# Mutating a minibinder against a Nostocaceae tetratricopeptide repeat protein

The target is a tetratricopeptide repeat protein from Nostocaceae, possibly a single domain of it.

Target sequence: MKNYQAALADYNQGIKLQPDNAQAYFARGVVRFQLKDYQAALADLNQAIKLQPDNANGYFFRGVIYQKQGNDNAALSDYNQAIAKDAKLVPAIINIGYIKYENGDVDGAIAQWEKAVQINSSLAEPQMALAVALYAKGEQQKALNMAQAALRLDKTWADVEVLKQNLWGTRLIDEARKLLATPSIQAFIKH

Starting binder: MLEEFKKEVSGMTSDEILDVFLRYMDYFERNGDLLSDEDRKVLKEEIDYAFFRLVRGDDDDDV

In silico complex, binder last:
């Protein structure tokens, strides 16, 4: 962590001078998030949202923090608010899917990831999530084809640590390990 | 212009993306009212892209 503390000091000073600057709170929240100080990041986001209640990114970002803390209900509420402000906010749509899947709503999760792919068909993330969910449902050939397509877009999604970093829950990751272990995907990854 | 920005950012570490995000936010704050409507829109989109990259992959430490 080389420059985060200097950035934090600059924002602390700027906010003292102009305490109604919503963008300064939002930016300090990002710095605090990178430092993993989630309570401080939430405090900044609450203030940023209060000052700019129509900013979809404020709600999305607060939703991410709630999801990382395991507060799925608050995360869903914020992701829905973010989508209300920006109906094509694909990252929020994808993350709702992760929460739905972990709660046992598999068809609801698939619907979210299908919507994300419809909005942007070049994203590996929702295609990989779909492939894993379809594999778990027994649609194995369709799942393997979709996983290969997703990995052609971005092979890093075969790395379980990447999945964890992108808020995949334990149930979906357990199924991803099964799909990734298949001979078909293993042969694809090696080439 | 946004596609060129995305390509450049895709090769960056989290620390580099944070630096871009903070510099672009500061520039927008100081100069946003002086920009044309198109330049202001492009800058906002670049800031948003950097933001999404930062909050999605935050668990990765650059050591």
């Amino acid at each position: 962590m080389k420059n985060y503390q200097a950035a934090l000091a600059d924002y602390n000073q700027g906010i003292k001078l102009q305490p109604d600057n919503a963008q300064a709170y939002f930016a300090r929240g990002v710095v605090r998030f990178q430092l993993k100080d989630y309570q401080a990041a939430l405090a900044d986001l609450n203030q940023a949202i209060k000052l700019q209640p129509d900013n979809a990114n404020g709600y999305f970002f607060r939703g991410v923090i709630y999801q990382k803390q395991g507060n799925d209900n608050a995360a869903l509420s914020d992701y829905n608010q973010a989508i209300a402000k920006d109906a094509k906010l694909v990252p929020a749509i994808i993350n709702i899917g992760y929460i739905k899947y972990e709660n046992g709503d598999v068809d609801g999760a698939i619907a979210q990831w299908e919507k994300a792919v419809q909005i942007n068909s070049s994203l590996a993330e929702p295609q990989m999530a779909l492939a894993v969910a379809l594999y778990a449902k027994g649609e194995q050939q369709k799942a393997l084809n979709m996983a290969q397509a997703a990995l052609r877009l971005d092979k890093t999604w075969a790395d379980v640590e990447v999945l964890k970093q992108n808020l995949w829950g334990t149930r979906l990751i357990d199924e991803a390990r099964k799909l990734l272990a298949t001979p078909s995907i293993q042969a694809f990854i090696k080439h | 212009m946004l596609e060129e920005f995305k390509k450049e950012v895709s090769g960056m570490t989290s620390d580099e993306i944070l630096d871009v995000f903070l510099r672009y936010m500061d520039y927008f704050e100081r100069n946003g009212d002086l920009l044309s409507d198109e330049d202001r829109k492009v800058l906002k989109e670049e800031i948003d892209y950097a933001f999404f990259r930062l909050v999605r992959g935050d668990d990765d430490d650059d050591v």

All structures and binding outcomes here come from computation, and none has been measured.

## Round 1: D15P and M25W

Both mutations sit in the binder's second helix. D15 hydrogen-bonds to and lies against target Y4, while M25 rests on target Q23.

The pair scores far below the starting design. P15 only grazes Y4. W25 reaches both Q23 and F26 on the target, but binder E29 loses its hydrogen bond to target N21. Proline cannot replace aspartate's hydrogen bond and tryptophan may crowd its neighbors, so either could be responsible.

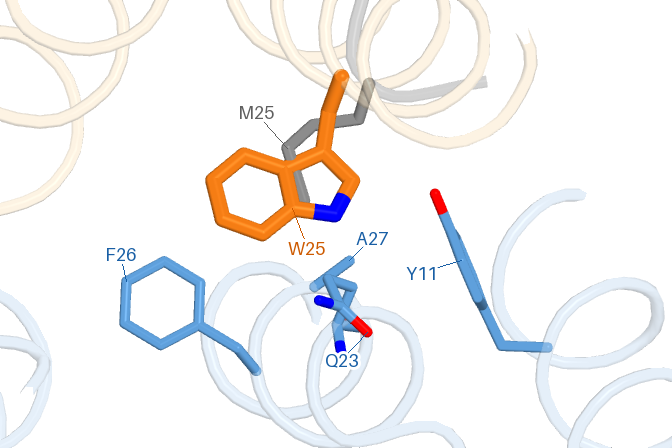
M25W near target Y11, Q23, F26 and A27, with the old side chain gray, the new one orange and target residues blue. Dashes in these pictures mark polar contacts in a single prediction; only those that persist from model to model count as bonds in the text.

## Round 2: L54F and D59M

Binder L54, in the third helix, leans on target Q34. D59, in the tail beyond it, touches target Q165.

Predicted affinity is much lower, and the variant cannot be placed reliably on the target. Phenylalanine may be too bulky at 54, but the tail mutation clouds that reading.

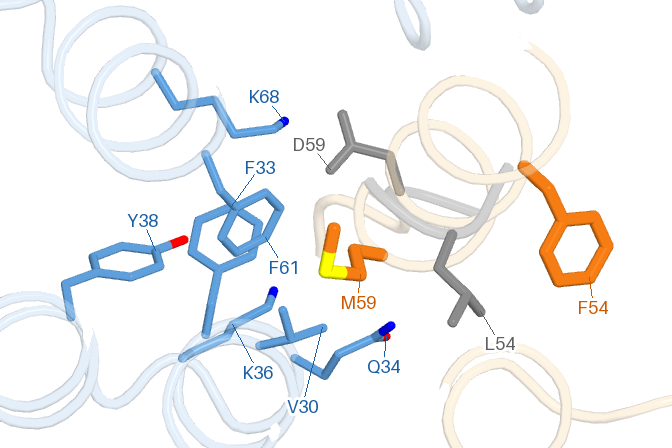
L54F and D59M, with target V30, F33, Q34 and K36 among the residues drawn.

## Round 3: R56K

At the end of the binder's third helix, R56 forms a salt bridge with target E125 and a hydrogen bond with target N166.

The lysine variant is predicted to bind more tightly and becomes the best design so far. K56 keeps the salt bridge and hydrogen-bonds to target N95 and the backbone of N166, while binder V55 gains contact with target F60. Lysine's compact charged tip probably fits among these polar groups better than arginine's broad, flat one.

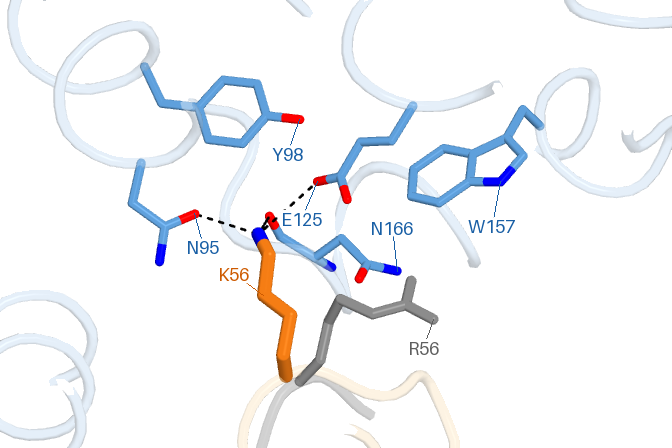
R56K among target N95, Y98, E125 and N166.

## Round 4: L22Q and F51D

Binder L22, in the second helix, sits against target Y11 and V31. F51, in the third, contacts target F26, V30, N57, F60 and F61.

This variant scores far below the R56K design, and no dependable complex emerges. Both mutations put polar groups on largely hydrophobic surfaces, where they would probably shed water without finding good partners. Their separate costs are unknown.

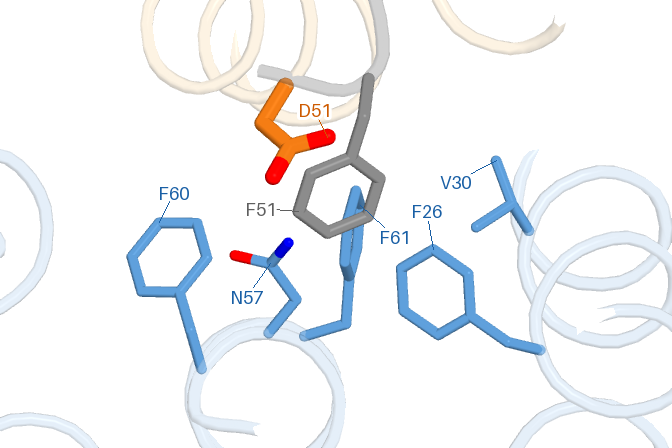
F51D with target F26, V30, N57, F60 and F61.

## Round 5: D19S and D61Q

Binder D19, in the second helix, just brushes target N3, and D61 in the tail does the same with target K36.

The pair is predicted to bind more weakly. Neither new residue holds a lasting contact with the target. Losing negative charge might matter, but such faint contacts do not explain the drop.

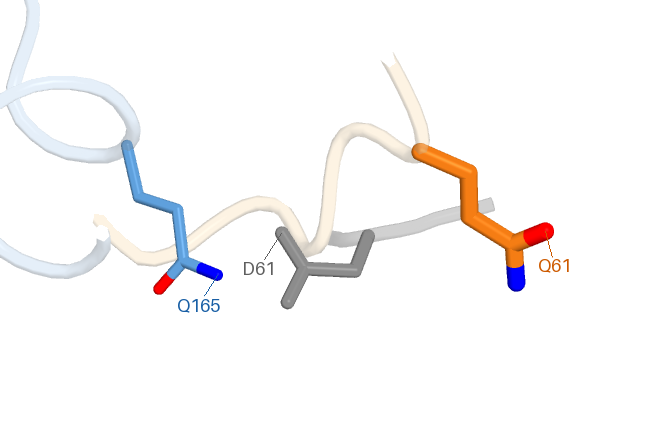
D61Q near target Q165.

## Round 6: F51M and D61G

These mutations replace binder F51, on the aromatic patch formed by target F26, F60 and F61, and D61, which lightly touches target K36.

Predicted affinity falls sharply. M51 reaches only target N57 and F61, and G61 makes no persistent contact. Binder V55 trades target F33 for V64, and K56 rests against N166 but loses the hydrogen bond to its backbone. Methionine likely covers the patch less well than a ring does, though D61G may contribute.

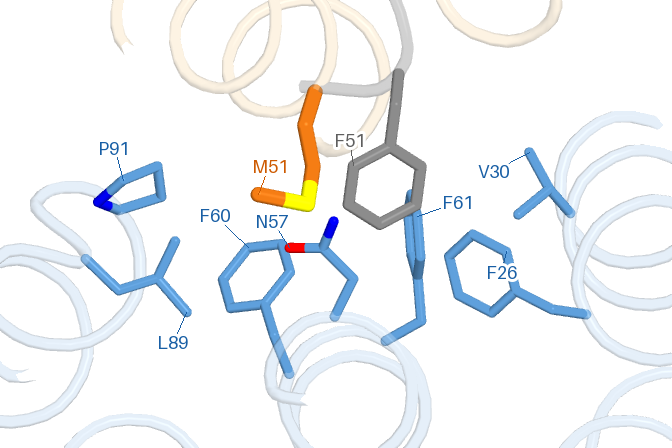
F51M with target F26, V30, N57, F60 and F61.

## Round 7: E29K

In the binder's second helix, E29 hydrogen-bonds to target N21 and lies against Q23.

The charge reversal scores below the best design so far. K29 barely reaches N21. Lysine cannot accept a hydrogen bond as a carboxylate does, and its positive charge may suit this edge of the interface poorly.

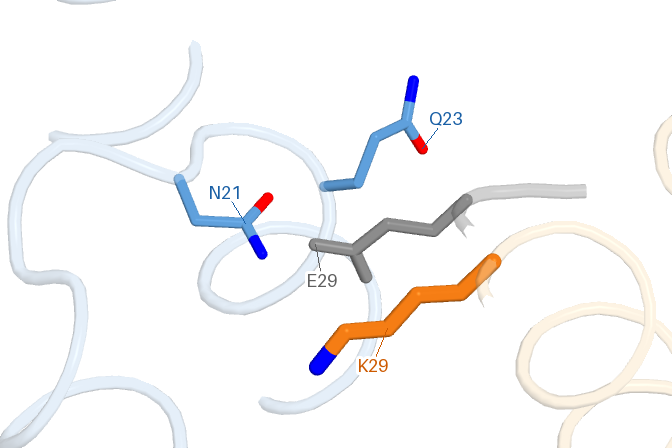
E29K beside target N21 and Q23.

## Round 8: F51Y and D60G

Binder F51 covers the hydrophobic surface around target F26, V30, F60 and F61. D60, in the tail, skims target K36 and K68.

The variant is predicted to bind much more weakly, and its position on the target is uncertain. Tyrosine keeps the ring but adds a hydroxyl that may have no room or partner here. An effect of D60G cannot be excluded.

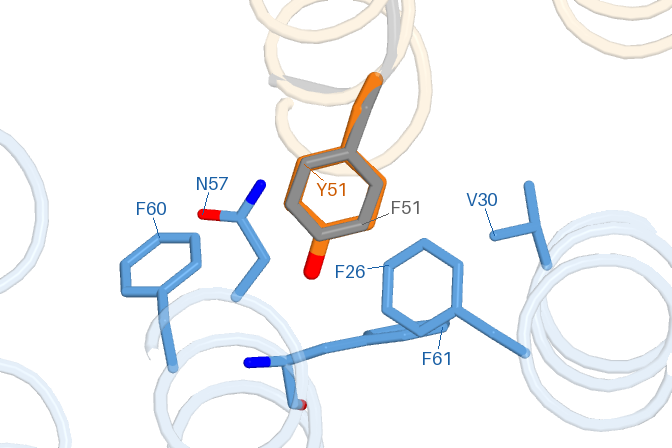
F51Y laid onto the earlier design's pose, with target F26, V30, N57, F60 and F61.

## Round 9: D58S and D60Y

Both residues belong to the binder's acidic tail. D58 makes glancing contact with target Q165, and D60 with target K36 and K68.

Predicted affinity is higher, so both mutations join R56K in the best design so far. S58 brushes target F33 and Q34, and Y60 brushes Q165. Binder V55 shifts from target F60 to V64, while K56 picks up F60. The changed tail may let the helix end settle better, but its own contacts explain little, and neither mutation can be credited alone.

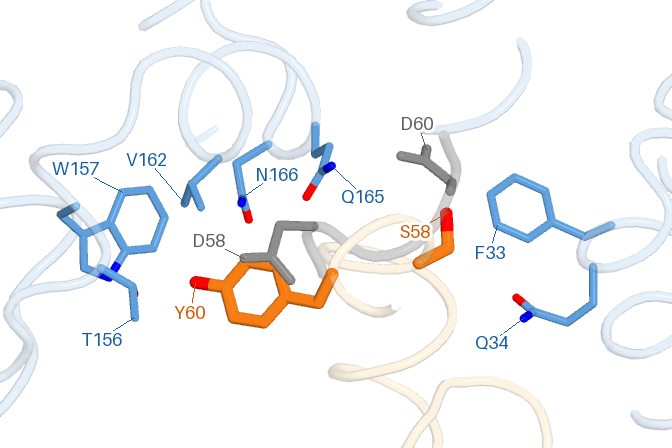
D58S and D60Y, with the old binder laid onto the new pose and target F33, Q34, W157 and Q165 among the residues drawn.

## Round 10: F28Q

F28 lies in the binder's second helix and has no consistent contact with the target.

The mutation scores far below the best design so far and yields no trustworthy binding pose. Since F28 has no target contact to lose, the interface does not explain this result.

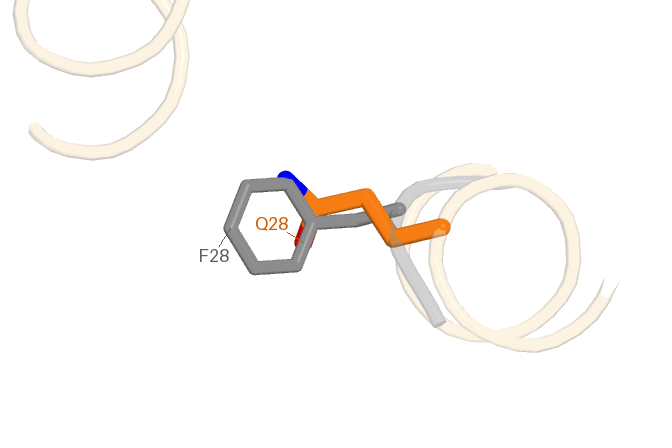
F28Q laid onto the earlier design's pose, with no target residue close enough to draw.

## Round 11: K56H

Binder K56 lies along target F60 and P91, forms a salt bridge with E125, and hydrogen-bonds to N95 and the N166 backbone.

With histidine, predicted affinity is far lower. Only the hydrogen bond to N95 survives. Histidine is shorter and mostly uncharged at neutral pH, so it probably lacks the reach and charge that let both lysine and arginine pair with E125.

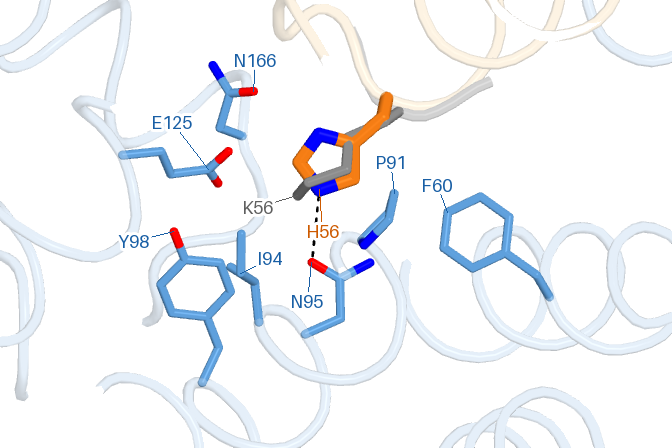
K56H among target F60, P91, N95, E125 and N166.

## Round 12: D15L and D48Y

Binder D15 contacts and hydrogen-bonds to target Y4. D48, in the third helix, hydrogen-bonds to target N57.

The pair is predicted to bind far more weakly. The binder shifts, with L15 against target N3, Y4 and A7, and Y48 hardly touching N57. Binder L18 leaves target Y4 and Q34 for V30, and binder F21 loses target F26. New links from binder S14 to target Q34 and binder K44 to target D86 apparently do not compensate. The aspartates may help hold the helices in register, though their roles are not separated here.

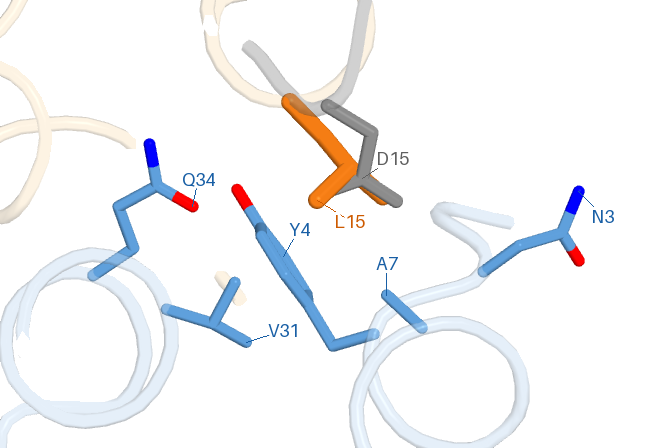
D15L near target N3, Y4 and A7, with the old binder laid onto the new pose.

## Round 13: S14N

S14, near the start of the binder's second helix, makes slight contact with target Q34.

Predicted affinity is essentially unchanged, and the mutation is not kept. N14 touches Q34 just as lightly, while the backbone of binder L54 gains a hydrogen bond to it. This peripheral position seems to accept either small polar residue.

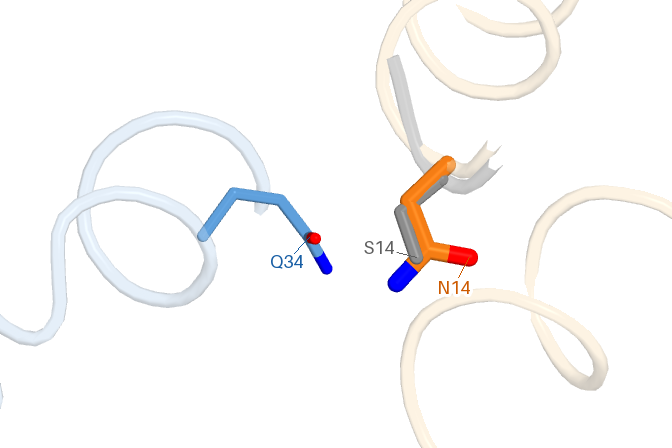
S14N beside target Q34.

## Round 14: V9T

V9 is in the binder's first helix, with no regular target contact.

The variant scores about level with the best design so far, which stays in place. T9 also stays clear of the target, and its similar size and branching probably disturb little.

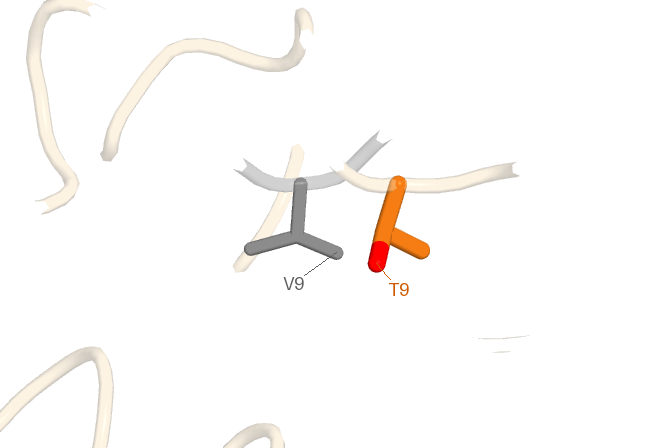
V9T, with no target residue near enough to draw.

## Round 15: E29D

This mutation shortens binder E29, which hydrogen-bonds to target N21.

Predicted binding hardly changes, and glutamate stays. D29 only grazes target N21 and Q23, so the hydrogen bond looks dispensable. Alongside E29K, this suggests that charge matters more here than that particular bond.

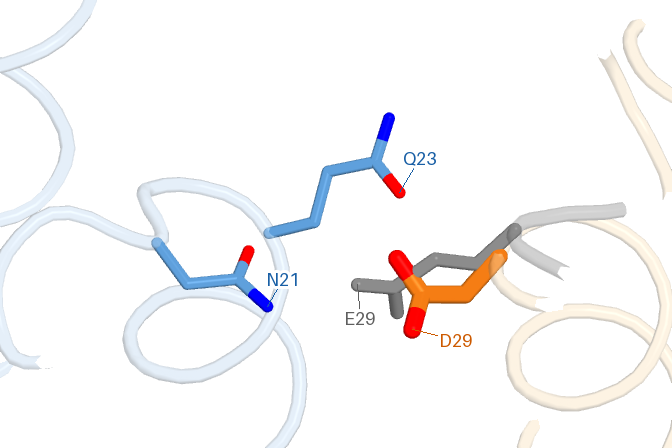
E29D beside target N21 and Q23.

## Round 16: S14N and F28Q

Two earlier mutations now come together, at binder S14, which skims target Q34, and F28, which has no stable target contact.

The combination scores about the same as the best design so far and is not carried forward. N14 still brushes Q34, the binder's L54 backbone hydrogen-bonds to Q34, and Q28 hydrogen-bonds to target Q23. These contacts do not clearly explain why F28Q fares so differently alone, so round 10 is weak evidence that phenylalanine is required.

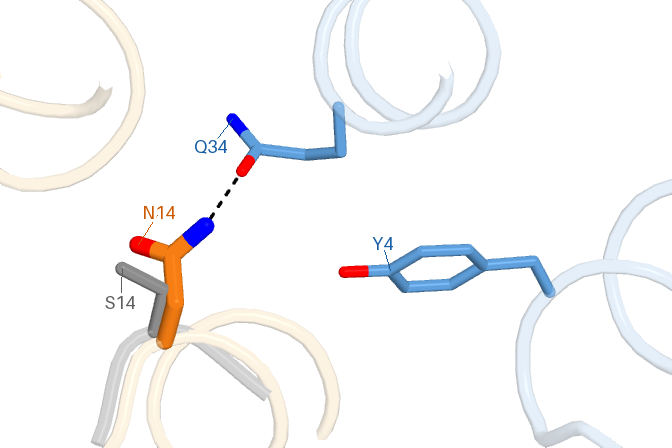
S14N near target Y4 and Q34.

## Round 17: S14T and F51D

Binder S14 lightly touches target Q34, while F51 sits among target F26, V30, N57, F60 and F61.

Predicted affinity is much lower, with no convincing arrangement of the complex. As in round 4, the likely cause is a charge on the hydrophobic patch, although S14T is untested alone.

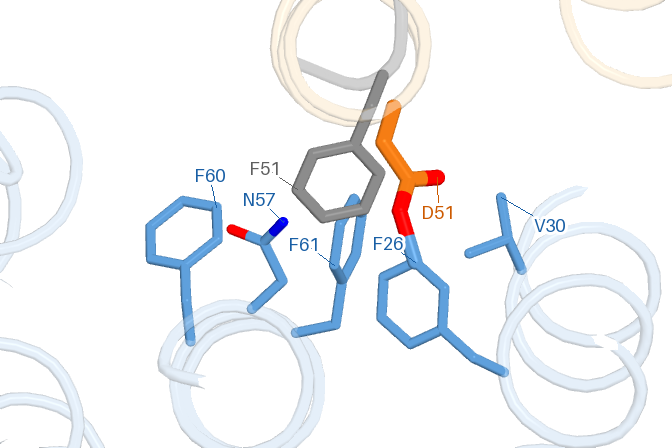
F51D with target F26, V30, N57, F60 and F61.

## Round 18: L54I

Binder L54 rests against target Q34.

The isoleucine variant is predicted to bind about as well, so leucine stays. I54 contacts target V30 instead, and binder S14 and D15 gain hydrogen bonds to Q34. The site appears to accommodate either medium-sized aliphatic side chain.

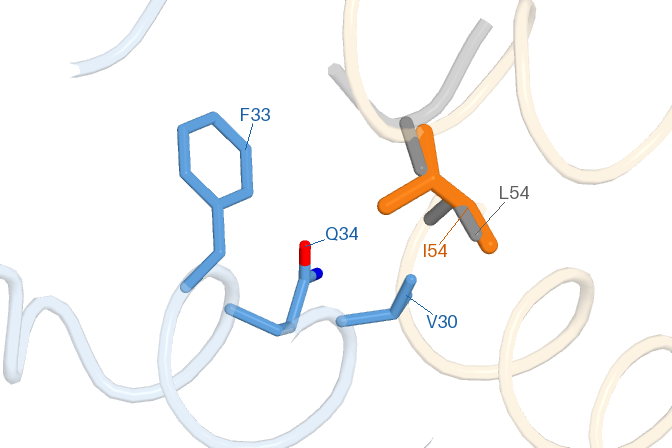
L54I near target V30, F33 and Q34.

## What this target wants from a binder

The best design overall comes from round 9. It carries R56K, D58S and D60Y, scores above the start and has a confidently modelled interface.

Final binder: MLEEFKKEVSGMTSDEILDVFLRYMDYFERNGDLLSDEDRKVLKEEIDYAFFRLVKGSDYDDV

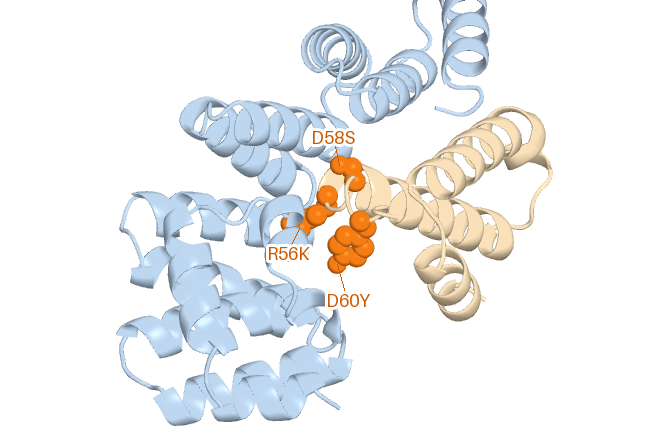
The final complex, with the target pale blue, the binder pale orange and side chains that differ from the start as orange spheres.

The predictions favor a hydrophobic center built on binder F51, against target F26, V30, F60 and F61. Every variant replacing it scores far lower, although each also carries another mutation. Around it, binder F21 covers target F26, A27 and V30, L22 meets Y11 and V31, F52 meets F60, L89 and P91, and V55 meets F61 and V64. Of these supporting residues, only L22 is mutated, and never alone.

At binder position 56, the predictions favor a long, positive side chain reaching target E125, with lysine ahead of arginine. They also favor an acidic residue at 29, leucine or isoleucine at 54 and, more tentatively, the aspartates at 15 and 48 that bond to target Y4 and N57. In the tail, S58 and Y60 help as a pair, though other variants that remove tail aspartates score lower.

On this evidence, avoid polar groups in the hydrophobic center, histidine at 56 and lysine at 29, and be wary of proline or extra bulk where the helices meet the target.